User: The target is a bacterial ATPase. Which part of it does the minibinder cover?

Target sequence: MTSTPIAPLRRSILVPWAQEAAFRRFTAEIGTWWPLRSHSVGGERSETVIFEGRVGGRLYERIRGGEESTWGTVTAWEPPARVVFTWHPGRAAELEQEIELRFIPQGGGTRLELTHSGWEKLGALGPKARRGYRIGWAYVLRLYADRKSSPVVWGLDGLMWALQPLQRRMARRAQAMSESGSAAR

Starting binder sequence: KKKKKKIFEDVIFFFEYLERELEELVKLIAKINSNGNNSKDYTMILRFYFFDQLFKFFRYLSQ

Here is the predicted structure of the unmutated complex.
Amino acid sequence: MTSTPIAPLRRSILVPWAQEAAFRRFTAEIGTWWPLRSHSVGGERSETVIFEGRVGGRLYERIRGGEESTWGTVTAWEPPARVVFTWHPGRAAELEQEIELRFIPQGGGTRLELTHSGWEKLGALGPKARRGYRIGWAYVLRLYADRKSSPVVWGLDGLMWALQPLQRRMARRAQAMSESGSAAR
Amino acid sequence: KKKKKKIFEDVIFFFEYLERELEELVKLIAKINSNGNNSKDYTMILRFYFFDQLFKFFRYLSQ
């Protein structure tokens, strides 16, 4: 399959914390702020997310009943300035997707820069997935920054939660279709 | 009355559009999975995409 280059997705946010605190909040403390109800593999069953701070460490979700879902693996660990990890929530051929976080001292605080690359690895799905992450990373980073959510965001969070059965149905349909295609190969 | 009817029609149109978009996503995921990938790993992509679509529609209704 031909892979057309797709520009990385870049997002940034300024926080009033020192570089070390900003780095720790995204890594060691990720389970305290990540929107697990709406942006997780386990959804309502998701209990926490854990970031193992070392090269080869995992970023993974712990799900009720002891189940784990790996989101990625750390490939560069340079606290307090930089971390790079793969992004493939679960076990997938998307191991080549990559997220780089840079924590840059700025004006008494820290600017976090997020770069999400490797969209072409998703083939024709890449452009649509990238569009979803554009808004989604902005939302995730606002929660990281402990910023007050607007009433619109509160309503969307509730709708996401209420529509999880539809999301699960779509995921099951995709798996069923892929199993039929795999068997035919 | 007419304003409420237009909002109702916009909601119906949005859900019809969303259904077509989700069906397209399911087909694209299935195509990737026929190359050896596991569809369980796509739940996060679906959640991010679904959130994006809902956010954009909600903004449209607020104009």

Expert: A largely helical, hydrophobic surface, flanked by loops around the target's H39 and G90. The binder lays two helices and their connecting loop across it. All structures and binding effects here come from prediction rather than measurement.

User: The binder's F48, in helix 2, rests on the target's H39, G132, Y133 and G136. How's predicted binding affected by F48W?

Expert: It isn't, really. Tryptophan trades the target's G132 for W34, W137 and V140, while the binder's R47 loses some packing. The pocket seems to accept a larger ring without rewarding it. The parent sequence, meaning the best so far, stays unchanged.

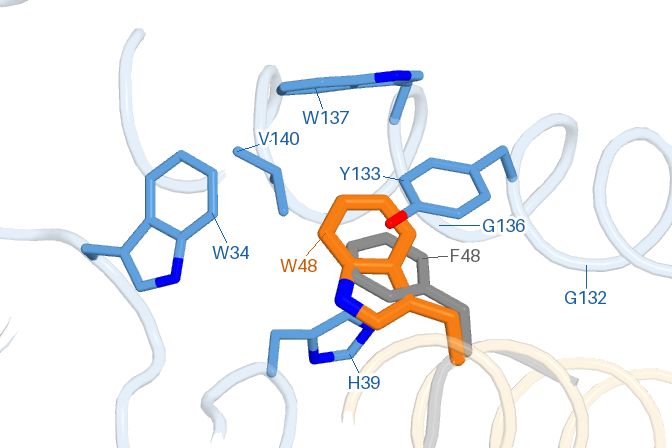
F48W near the target's H39, Y133 and W137, with the old side chain gray, the new one orange and target residues blue. These views use one predicted model apiece and draw its polar contacts as dashes; the description keeps to bonds found in a majority of the models.

User: The binder's K27, in helix 1, grazes the target's M177, while F51, in helix 2, sits among the target's H39, I135, Y139, L156 and M160. What's the verdict on K27L/F51L?

Expert: Unfavourable, with much weaker predicted binding. The mutant cannot be placed reliably on the target. Leucine may underfill the ring's hydrophobic pocket, though the two changes can't be separated.

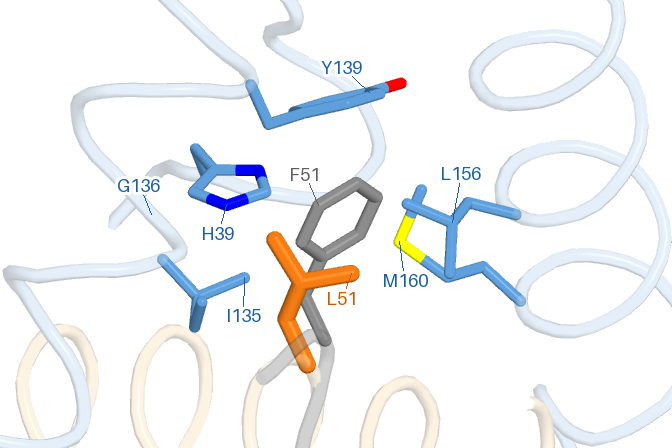
F51L beside the target's I135, Y139, L156 and M160.

User: The binder's A30 touches the target's M177, and M44, early in helix 2, meets the target's H39, S40, W71 and P89. Report the expected outcome of A30V/M44F.

Expert: Likely severely impaired relative to the parent sequence, with no dependable bound structure. A rigid ring may not fit where flexible methionine does, or branched valine may disturb helix 1.

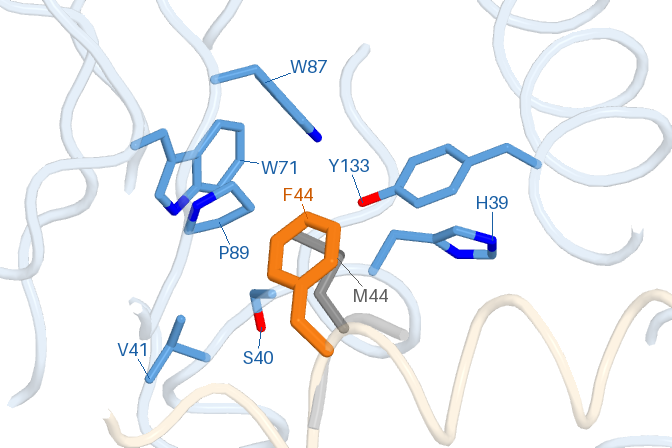
M44F among the target's H39, S40, W71 and P89.

User: The binder's L22 lies against the target's M170, and L54 against the target's L163. True or false: with L22M/L54M, the binder no longer binds as well as the parent sequence.

Expert: False; it is predicted to bind about as well. The binder's M22 keeps its partner, and M54 adds the target's L159 and M160. Both spots appear to tolerate a similar hydrophobic chain, but neither change is kept.

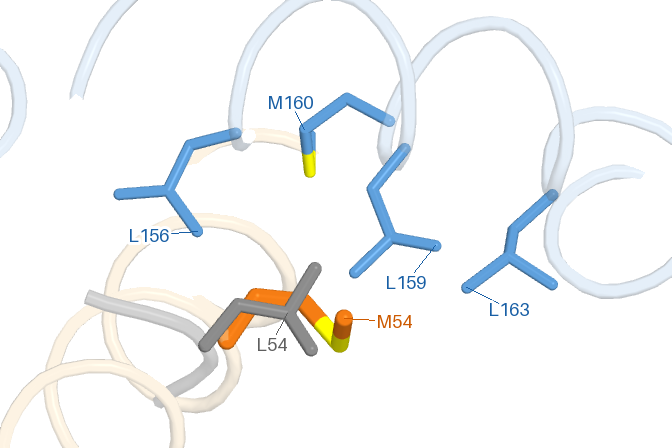
L54M against the target's L159, M160 and L163.

User: Would A30S/F48I be an affinity-maturing change? It alters the binder's alanine at the target's M177 and its ring over the target's G132 and G136.

Expert: No, it sharply erodes predicted affinity, and the binding arrangement becomes uncertain. Glycines leave an open patch on a helix that a flat ring may cover better than isoleucine, although the serine could also contribute.

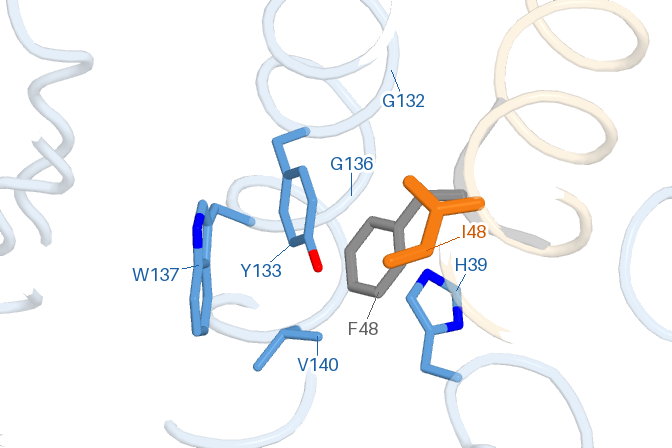
F48I facing the target's G132, Y133 and G136.

User: The binder's D52 touches the target's G132, next to where F51 fills its pocket. How's predicted binding affected by F51M/D52N?

Expert: Negatively. Methionine retains the target's Y139, L156 and M160 but loses H39 and I135, while asparagine reaches the target's R131, G132 and I135. Poorer pocket filling is a plausible cause, though neither change is isolated.

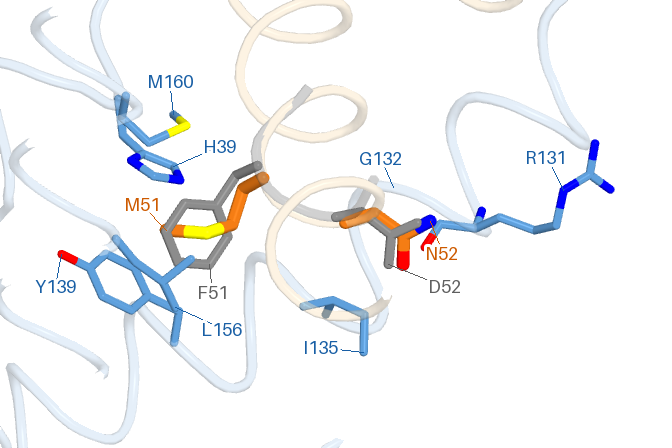
F51M/D52N near the target's R131, I135, Y139 and M160.

User: In helix 2, the binder's R47 lies along the target's H39 and S40, hydrogen bonding to that serine's backbone and to the target's Q167. What's the verdict on R47Y?

Expert: Strongly unfavourable: predicted binding falls steeply, and no convincing complex emerges. Arginine's long chain and multiple hydrogen-bond donors link a target loop to a target helix, which tyrosine probably cannot do.

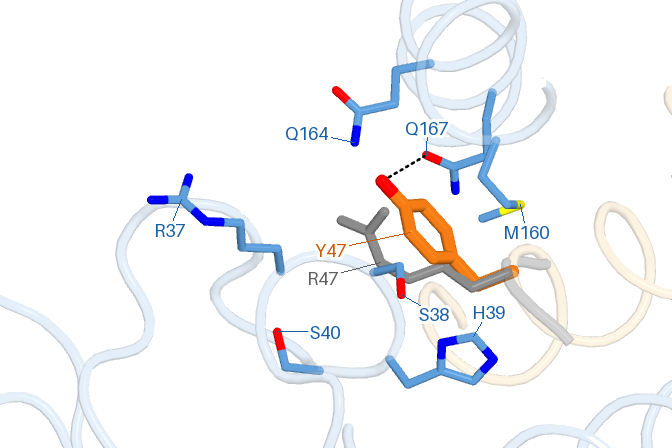
R47Y beside the target's H39, S40 and Q167.

User: The binder's I29, in helix 1, contacts the target's L125 and A174, and R47 makes those hydrogen bonds. Report the expected outcome of I29F/R47S.

Expert: Likely impaired relative to the parent sequence, with the new contacts unresolved. Serine seems too short to replace arginine's bridge, consistent with the tyrosine result. The phenylalanine's own effect is unknown.

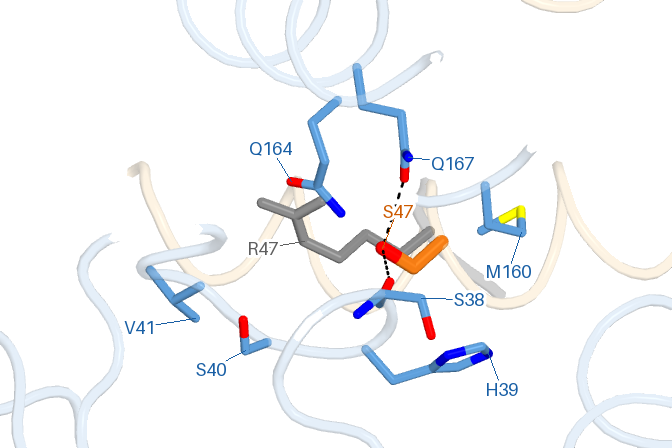
R47S near the target's S40, V41 and Q167.

User: The binder's L25 leans on the target's K128, while N37, in the loop, has no lasting partner. True or false: L25S/N37W binds less well than the parent sequence.

Expert: True, it is predicted to bind less well. Serine hydrogen bonds to the target's K128 and tryptophan reaches the target's L95, K121 and L122. However, the binder's E24 loses its salt bridge, and L28 and I29 lose some packing. A loosened helix 1 may outweigh the additions.

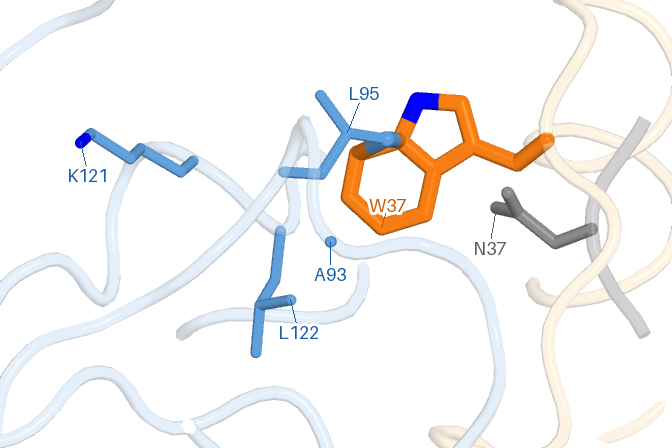
N37W by the target's L95, K121 and L122.

User: The binder's K27 only brushes the target's M177, and L46, in helix 2, sits on the target's A171. Would K27Y/L46M mature affinity?

Expert: No, predicted affinity stays about flat. Tyrosine finds no stable partner and methionine just skims the target's M170, so neither seems to bury much new surface. The parent sequence stands.

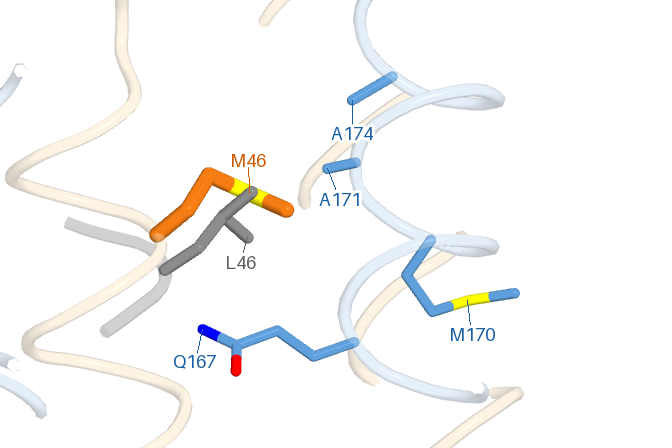
L46M near the target's M170 and A171.

User: How's predicted binding affected by F48V, at the binder's ring that meets the target's H39, G132, Y133 and G136?

Expert: Very negatively, leaving no trustworthy bound structure. This change comes alone, so position 48 itself matters. With tryptophan tolerated and the isoleucine mutant also far weaker, the pocket appears to need a large aromatic side chain.

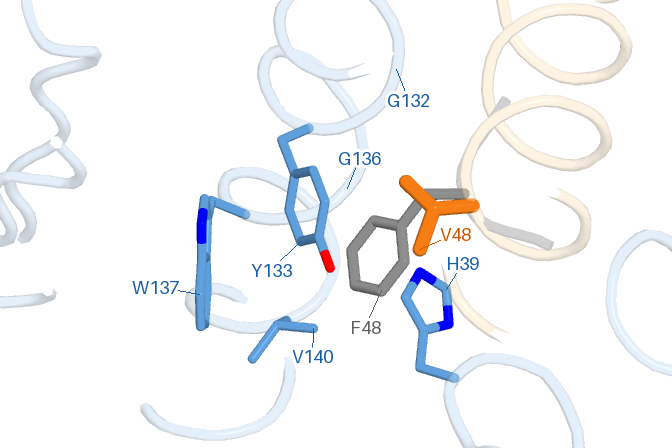
F48V opposite the target's H39, Y133 and G136.

User: In helix 1, the binder's L28 contacts the target's A124, L125 and K128. What's the verdict on L28I?

Expert: Neutral, with predicted binding essentially unchanged. Isoleucine meets the same residues, presumably because its size and hydrophobicity match leucine's. It isn't adopted.

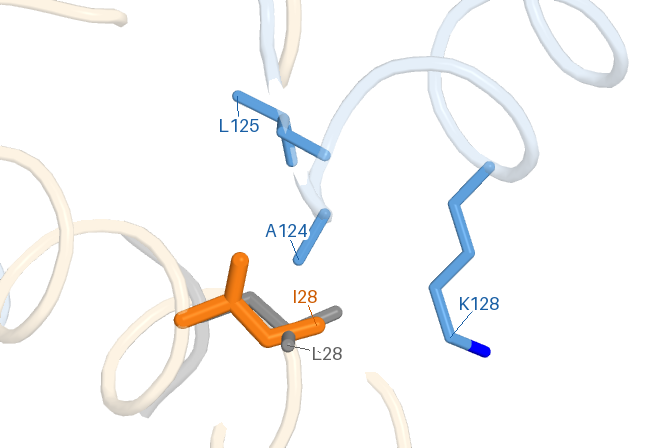
L28I against the target's A124, L125 and K128.

User: The binder's A30 abuts the target's M177, and F51 occupies the pocket by the target's Y139 and M160. Report the expected outcome of A30W/F51Y.

Expert: Likely impaired relative to the parent sequence. Tryptophan leaves the target's M177 and only grazes S178, while tyrosine keeps phenylalanine's partners. Either excess bulk at 30 or a hydroxyl in a hydrophobic pocket could be responsible.

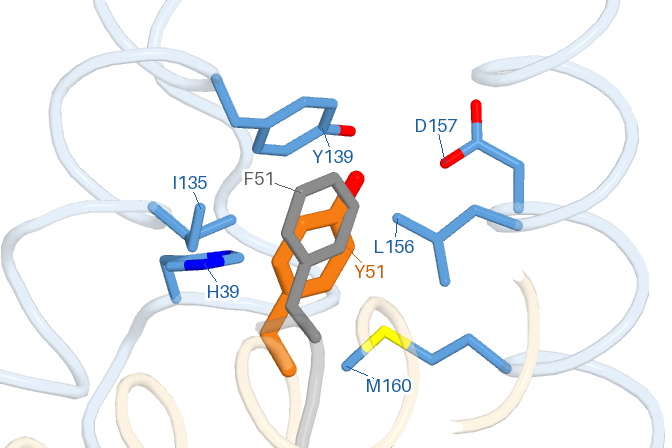
F51Y among the target's I135, Y139, L156 and M160.

User: The binder's D52 contacts only the target's G132. True or false: with D52Y, the binder no longer binds as well as the parent sequence.

Expert: False; it is predicted to bind better, and D52Y enters the parent sequence. Tyrosine spans the target's R131, G132 and I135. Asparagine reaches those too in the weaker F51M/D52N mutant, so any advantage may lie in the broad ring covering nonpolar surface.

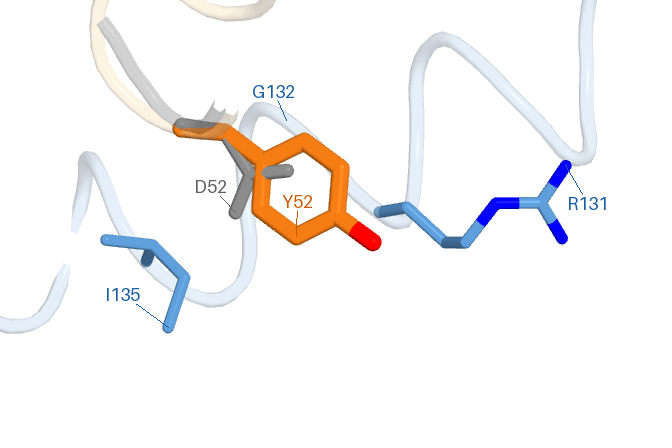
D52Y beside the target's R131, G132 and I135.

User: In this new parent sequence, the binder's loop residue S39 touches the target's R91, and F50, in helix 2, touches the target's M160 and Q167. Would S39N/F50T mature affinity?

Expert: Yes, predicted affinity rises, and both changes carry forward. Threonine keeps the ring's partners, while asparagine lightly touches the target's Q175. The binder's K40 gains packing on the target's A92 and a salt bridge to E94. A repositioned loop may help, but neither change can claim the credit alone.

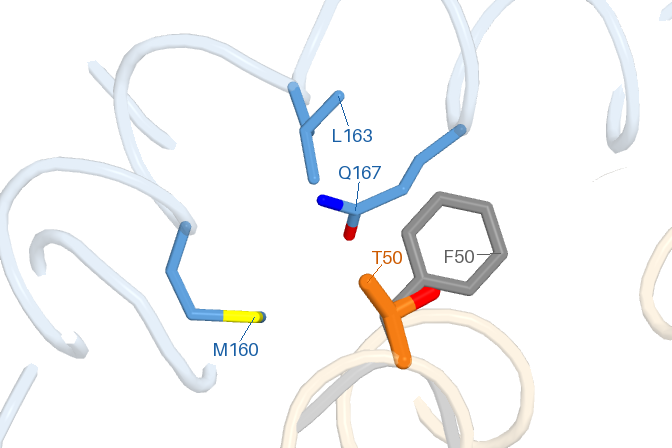
F50T near the target's M160, L163 and Q167.

User: How's predicted binding affected by K40L, given that this binder lysine now meets the target's A92 and pairs with E94?

Expert: Hardly at all. Leucine gives up the salt bridge and lies on the target's R91 and A92, while the binder's N39 gains a hydrogen bond to the target's E179. The loop seems able to exchange contacts at little cost. Lysine stays.

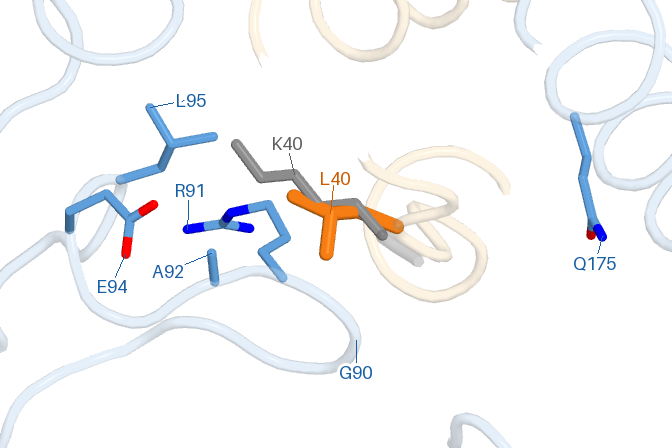
K40L by the target's R91, A92 and E94.

User: What's the verdict on L28F, where the binder's leucine rests on the target's A124, L125 and K128?

Expert: Unfavourable, with weaker predicted binding. The ring keeps those partners, but the binder's I32 loses the target's L122, and F58 loses the target's G155. Those losses also accompany neutral K40L, so they don't explain it. Since isoleucine is tolerated, the ring may simply be too bulky.

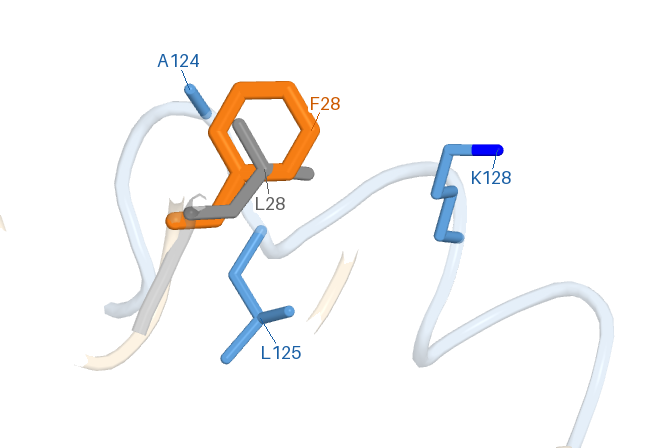
L28F against the target's A124, L125 and K128.

User: Which design comes out best overall?

Expert: The one carrying S39N/F50T/D52Y. It is predicted to bind far better than the start, with a confidently modelled interface.

Final binder sequence: KKKKKKIFEDVIFFFEYLERELEELVKLIAKINSNGNNNKDYTMILRFYTFYQLFKFFRYLSQ

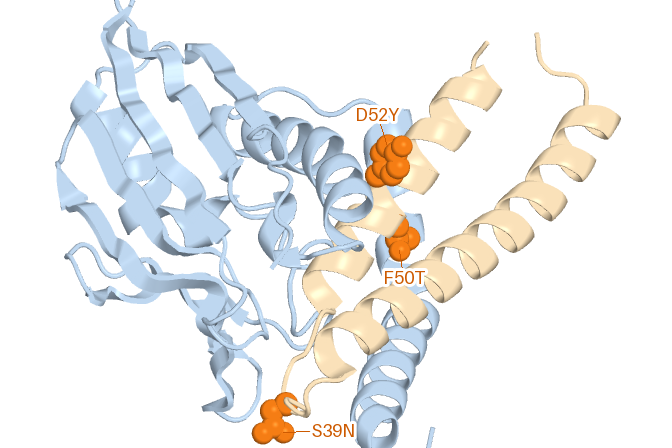
The final complex, with the target pale blue, the binder pale orange and side chains that differ from the start as orange spheres.

User: What does this target want from a binder?

Expert: The predictions favour an interface built around the binder's helix 2: arginine at 47 to link the target's S40 and Q167, a large aromatic at 48 over the target's G132 and G136, and tyrosine at 52 across the target's R131 and I135. Phenylalanine at 51 and methionine at 44 look worth keeping, although their replacements all come with other changes. Threonine at 50 is favoured together with asparagine at 39.

In the binder's helix 1, the predictions favour leucine or isoleucine at 28, and the best design retains L25, I29 and a small A30, plus salt bridges from E21 and E23 to the target's K128 and R173. Binder positions 22, 27, 40, 46 and 54 appear more tolerant. The changes to avoid are replacing R47, putting a small branched side chain at 48, and putting a bulky ring at 28.